Binder Design Against a TNT Domain-Containing Protein

A proline at the start of a short helix lies within this binding site, one of several prolines among its loops and helices. The target is a TNT domain-containing protein from Mycobacteriaceae, and the design is a 66-residue minibinder. All structures and binding changes here are computed, not measured.

Target sequence: MSNPVHSPLDVPPQPLSPHSPLFDGYHPVEPGPAFTDADGGLIYPDDSLPSKPYAIEGTIIPHAELPQGTTLDRFGYPGGEWLSPEGTPFAERALPPGSAVKPYFEYVVADPARLPPGWRIEQSNVAPWFNQPGGGVQYRIIAPDGIDPSVTELLESGYLKAKGG

Starting binder: MKKISLKEFKELIKNPTDKFIAVQLFKEYAKEFEGIDNITDDTEITEEDYEAFLELAEIFRKRFKQ

Computed backbone of the complex, before any changes:
């Protein structure tokens, strides 16, 4: 709590090396008008609209059970709700280009029994978006109504731990 | 301490790819760390933060756009 972030470069861990094999086959394409609004903001998938799916049709598993030792990764800060199996190629995540230079985190499922009551993990395959193929496996952290889920809470509960820790 | 608006930030960046990447990082950082969901051209960040975003955009360009 008392260790605030003063700069994007102060957030450990650091961005993944641009030479990482996770970027093999990645073809950066600017999102363009299809994926940007009038103010230049990114248009993300929206699960309330059939025209903006986050998952490939028919691939959602509402209650995925991840065994202890499952390794996961994420491009971005732990305040988000999305994870991938460790090693998922970047293009298969259908992320916007700036995500390639966000901090890169690795996690392990430390204790499946510590998933908080009423929480679940949804599994699906990433829908194509941002001119990227998608298709990779993704996990979404889902909490009961009124709770805003993220990796941070699952680290605090002991469900996840930082890889190497 | 010293701040710059998103509008001024966009005007300082000549390279279109650098601009797009840096603006994405600005908006996502503001949301994720400052809790600012309604980002406009008047939204401000510190000089240290915008320099960090430009550095990251340059890394992206050197790796992915050459």
């Amino acid at each position: 709590m008392s260790n605030p972030v003063h700069s994007p470069l102060d957030v450990p861990p650091q961005p993944l090396s641009p030479h990482s094999p996770l970027f093999d086959g990645y073809h950066p394409v600017e999102p363009g008008p299809a994926f940007t609004d009038a103010d230049g903001g990114l248009i993300y998938p929206d699960d309330s609209l059939p025209s903006k799916p986050y998952a490939i049709e028919g691939t959602i598993i509402p209650h995925a059970e991840l065994p202890q030792g499952t390794t996961l990764d994420r491009f971005g800060y732990p305040g988000g709700e999305w994870l991938s199996p460790e090693g998922t190629p970047f293009a298969e995540r259908a992320l916007p280009p700036g995500s390639a230079v966000k901090p890169y985190f690795e996690y392990v499922v430390a204790d499946p029994a510590r998933l908080p009551p009423g929480w679940r993990i949804e599994q699906s395959n990433v829908a194509p978006w941002f001119n990227q193929p998608g298709g990779g496996v993704q996990y979404r952290i889902i909490a009961p109504d009124g709770i805003d889920p993220s990796v941070t809470e699952l680290l605090e509960s002991g469900y996840l731990k930082a890889k190497g820790g | 301490m010293k701040k710059i608006s998103l509008k001024e930030f966009k005007e300082l960046i000549k390279n279109p790819t650098d601009k797009f990447i840096a603006v994405q990082l600005f908006k996502e950082y503001a949301k994720e760390f400052e809790g600012i969901d309604n980002i406009t051209d008047d939204t401000e960040i510190t000089e240290e933060d915008y320099e960090a975003f430009l550095e990251l955009a340059e890394i992206f360009r050197k790796r992915f756009k050459q």

Each variant mutates the binder and is compared with the baseline, the best design so far.

Variant 1. Does F33M, in helix 2, help or hurt predicted binding? Result: It helps greatly, and becomes the baseline. Phenylalanine lies against target V11 and Y77, while methionine keeps only Y77. Binder E32 gains a salt bridge to target R74 and a hydrogen bond to the Y77 backbone. The slimmer, flexible side chain may let its neighbour settle closer.

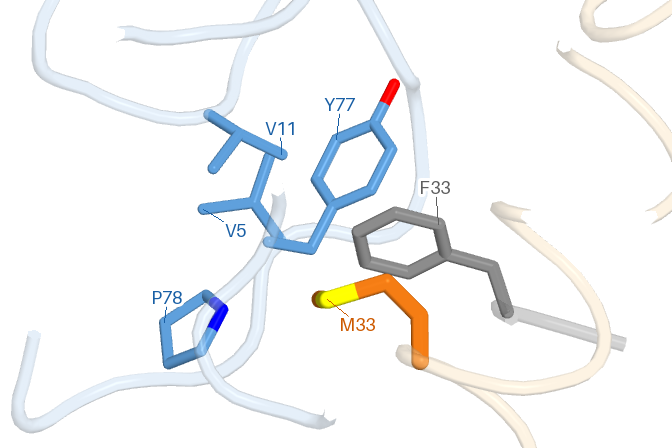
F33M near target V11 and Y77, with the old side chain gray, the new one orange and target residues blue. These views use one predicted model apiece and draw its polar contacts as dashes; some don't hold up in repeat predictions, and the text doesn't count them.

Variant 2. Which way does predicted binding move with F20H in helix 2 and F64M in helix 3? Result: Sharply downward, with no reliable pose. In the baseline, F20 meets target E30, P31, L42 and P97, and F64 meets target P18, F23, Y26, P28 and A100. Both patches are largely nonpolar, so histidine's polarity or the loss of the F64 ring could be responsible.

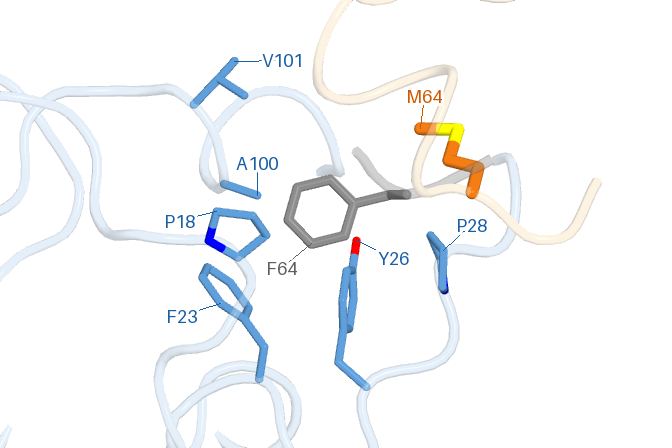
F64M near target F23, Y26 and P28, overlaid on the earlier pose.

Variant 3. What is the predicted outcome of F20Y alone? Result: Severely impaired binding, and the binder cannot be placed with confidence. Tyrosine adds just a hydroxyl to the ring that rests on target P31, L42 and P97. That patch probably lacks the room or the polar partner it needs.

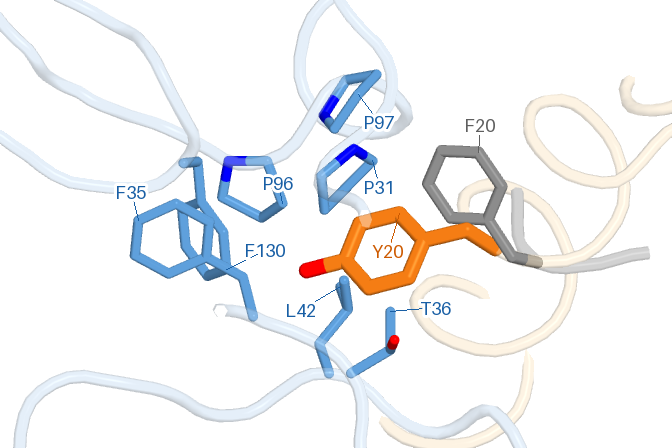
F20Y near target P31, L42 and P97, overlaid on the earlier pose.

Variant 4. Would a binder ordered with D42E, in a loop, and A52Y, in helix 3, be expected to bind better or worse? Result: Better, and both mutations carry forward. Binder position 42 has no lasting target contact either way. Y52 meets target P8 and L9 as alanine does, but offers a much broader surface. That is the likelier source of the gain, though neither mutation is tested alone.

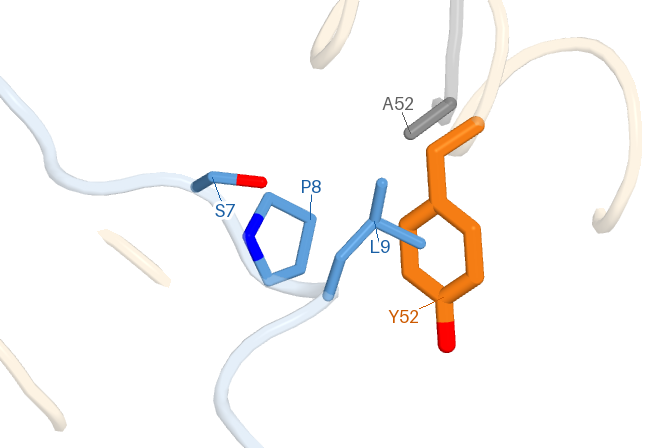
A52Y beside target S7, P8 and L9.

Variant 5. Could L25Y, in helix 2, tighten the predicted hold? Result: No, the hold is far looser, and no dependable pose emerges. Leucine fits against target G98 and K102. Glycine allows a close approach to the backbone, which may leave too little space for a rigid aromatic ring.

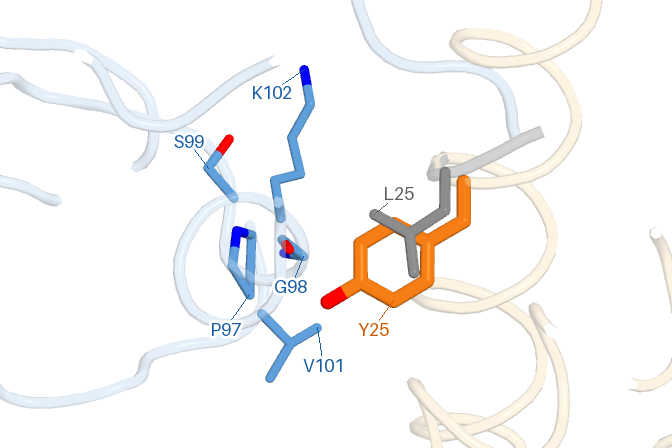
L25Y near target G98 and K102, overlaid on the earlier pose.

Variant 6. Does K65L, in the binder's tail, reduce predicted affinity? Result: No, affinity seems steady, and the baseline stays. Lysine only grazes target P28, whereas leucine rests against it. A nonpolar side chain suits proline, but this peripheral contact apparently adds little.

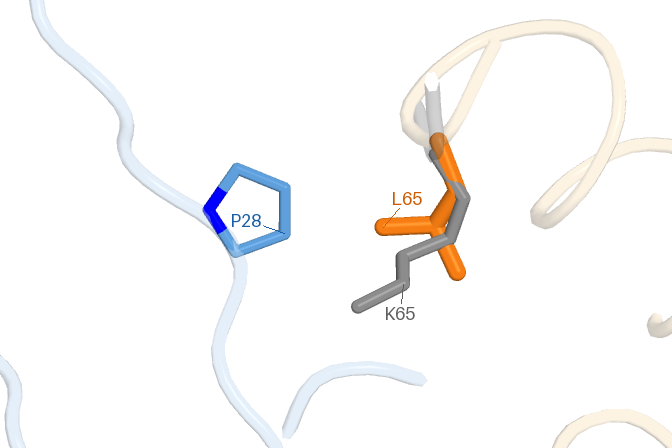
K65L beside target P28.

Variant 7. Do R63K and F64Y, in helix 3, help or hurt modelled binding? Result: They hurt badly, leaving the pose uncertain. Baseline R63 hydrogen-bonds to the backbone of target L16 and leans on P18. Lysine keeps the charge but has less reach, while tyrosine brings a hydroxyl into the patch around target F23, Y26 and P28. Either could explain the drop.

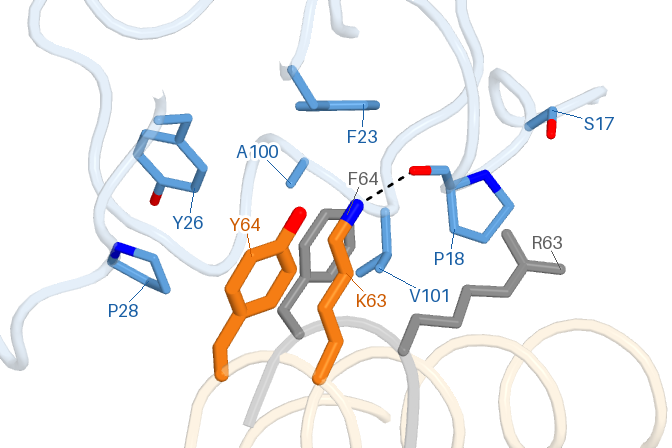
R63K and F64Y near target P18, F23, Y26 and P28.

Variant 8. In which direction do Q24M and L25M, in helix 2, move computed binding? Result: Steeply downward, with no trustworthy placement. Baseline Q24 touches target L42, P96 and G98, and hydrogen-bonds to S99 and the G98 backbone. Methionine cannot replace those bonds, and at position 25 it changes the shape facing target G98 and K102. The two effects cannot be separated here.

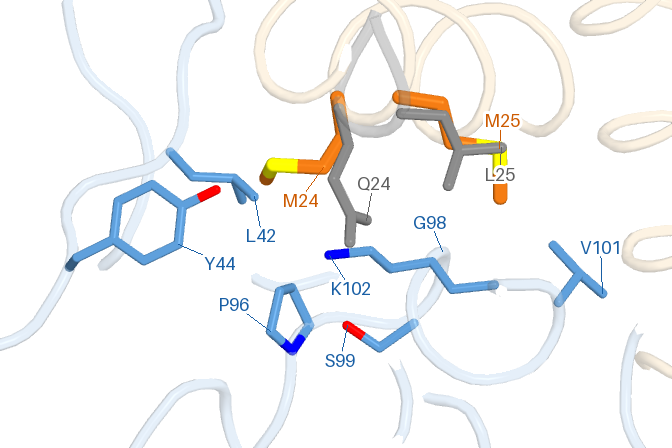
Q24M and L25M near target P96, G98 and K102, overlaid on the earlier pose.

Variant 9. How does E48H, in helix 3, affect predicted binding? Result: Binding is impaired. Glutamate lies against target L9, but histidine finds no stable contact. Binder Y52 also loses target P8, and binder E28 no longer rests on target Y44. The ring may fit this edge less well and unsettle the packing nearby.

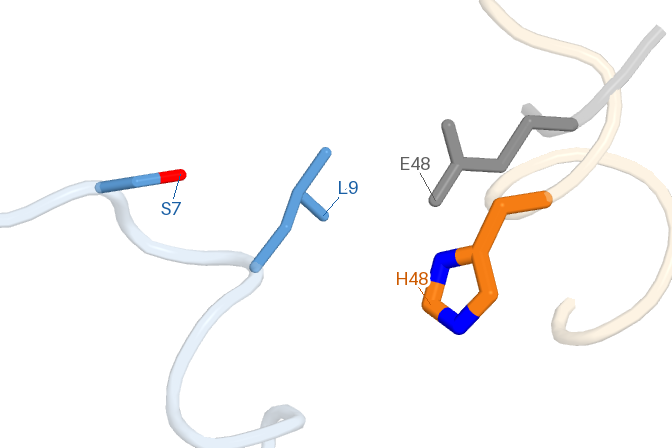
E48H near target S7 and L9.

Variant 10. Is a binder carrying F60V, in helix 3, expected to bind better or worse? Result: Worse. Phenylalanine covers target P97, A100 and V101, and valine no longer reaches A100. Binder F20 and I21 also lose target P97, despite new contacts elsewhere around V101. The large ring probably fills space that keeps both helices seated.

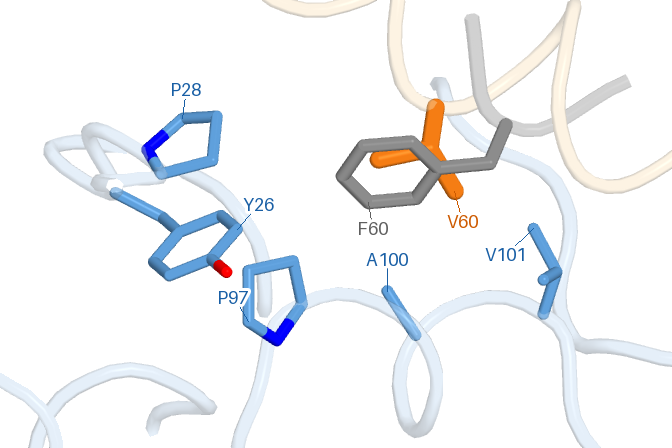
F60V near target P97, A100 and V101.

Variant 11. Could Q24I give a tighter modelled hold? Result: No, the hold stays similar, and the baseline keeps glutamine. Isoleucine retains target L42 but gives up P96 and the hydrogen bonds to G98 and S99, while binder E28 picks up P96. Those bonds thus seem dispensable, so their loss alone is unlikely to explain variant 8.

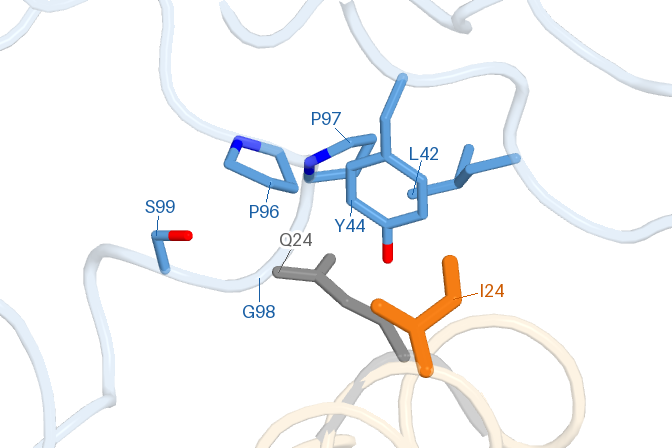
Q24I near target L42, P96, G98 and S99.

Variant 12. Do F26Q and E32R, in helix 2, reduce predicted affinity? Result: Yes, it seems to fall steeply, and no pose is credible. Baseline E32 forms salt bridges with target R74 and K102 and hydrogen-bonds to the Y77 backbone, so arginine would bring like charges together. F26 has no consistent target contact, but replacing it could weaken the binder's own fold, so the cause remains open.

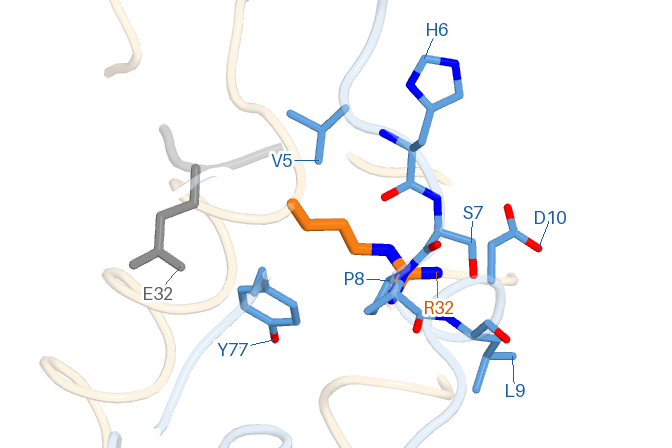
E32R with target H6, S7, P8 and Y77, overlaid on the earlier pose.

Variant 13. Does F53W, in helix 3, help or hurt computed binding? Result: It hurts severely, and the complex is no longer modelled with confidence. Phenylalanine sits against target P8. Tryptophan is also aromatic, but its larger ring system may crowd that proline or the binder's own helices.

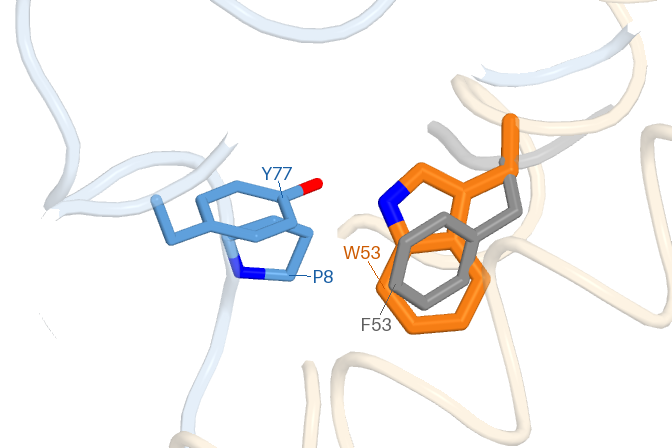
F53W near target P8 and Y77, overlaid on the earlier pose.

Variant 14. Where does predicted binding go with Q24R and K27L, in helix 2? Result: Far downward, without a reliable pose. Baseline K27 only brushes target G41, while Q24 is tucked among target L42, P96 and G98. Since isoleucine is tolerated at 24, arginine's length and charge are plausible causes, though K27L may contribute.

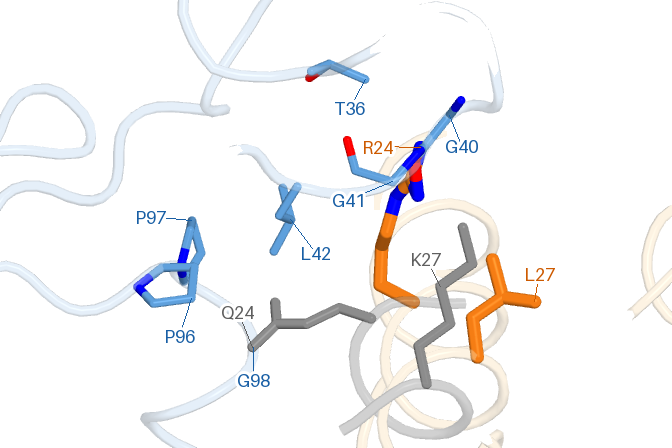
Q24R and K27L near target G41, L42, P96 and G98.

Variant 15. What outcome is predicted for F20M, in helix 2? Result: Improved binding, and this becomes the baseline. Methionine keeps target P31, L42 and P97 and gives up T36, so extra contacts do not explain the gain. A flexible, nonpolar chain may fit this patch more comfortably than a ring, consistent with the poor showing of the variants carrying tyrosine or histidine here.

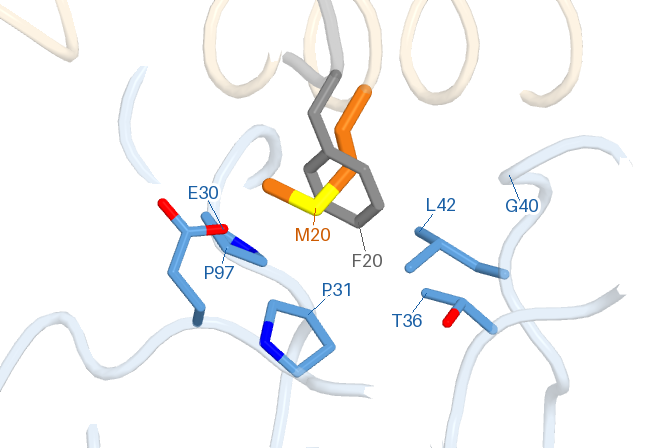
F20M near target P31, T36, L42 and P97.

Variant 16. Would ordering L56T, in helix 3, give better or worse expected binding? Result: Much worse, and the binder takes a different pose. Leucine only skims target P15 and V101, and threonine makes no lasting contact. Such light contacts hardly explain the drop; a polar, beta-branched residue may disturb the helix or its packing within the binder.

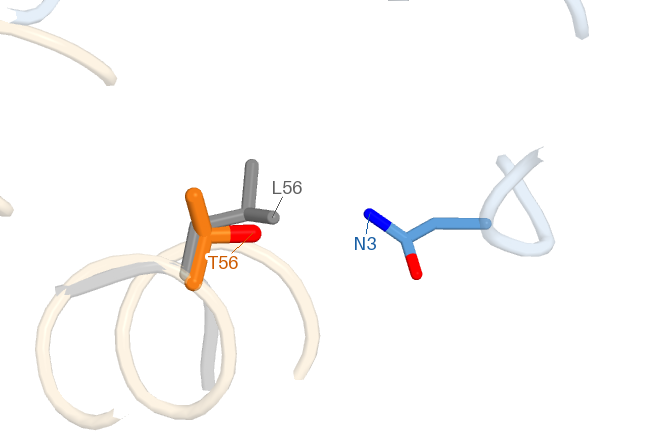
L56T with target N3, the old binder overlaid on the new pose.

The best design is variant 15, which combines F20M, F33M, D42E and A52Y. It is predicted to bind far better than the start, with a confidently modelled interface.

Final binder: MKKISLKEFKELIKNPTDKMIAVQLFKEYAKEMEGIDNITDETEITEEDYEYFLELAEIFRKRFKQ

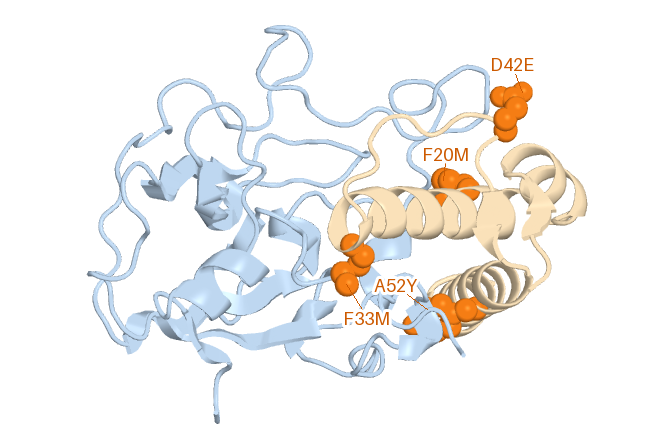
The final complex, with the target pale blue, the binder pale orange and side chains that differ from the start as orange spheres.

For this target, the predictions favor well-fitted nonpolar side chains on its prolines, supported by acidic residues facing its positive charges. In binder helix 2, they favor methionine at 20 against target P31, L42 and P97, leucine at 25 beside target G98, and methionine at 33 on target Y77. Binder E28 and E32 pair with target K102, and E32 also with R74. Position 24 accepts glutamine or isoleucine.

In helix 3, the favored design has Y52 and F53 on target P8, E48 near target L9, leucine at 56, and a large ring at 60 over target P97, A100 and V101. Binder R63 and F64 hold the patch around target P18, F23 and Y26, although these two are only ever changed alongside another mutation.

The predictions argue against tyrosine at 20 or 25, histidine at 48, tryptophan at 53, threonine at 56 and valine at 60. On the weaker evidence of paired mutations, they also discourage arginine at 24 or 32 and replacing R63 or F64.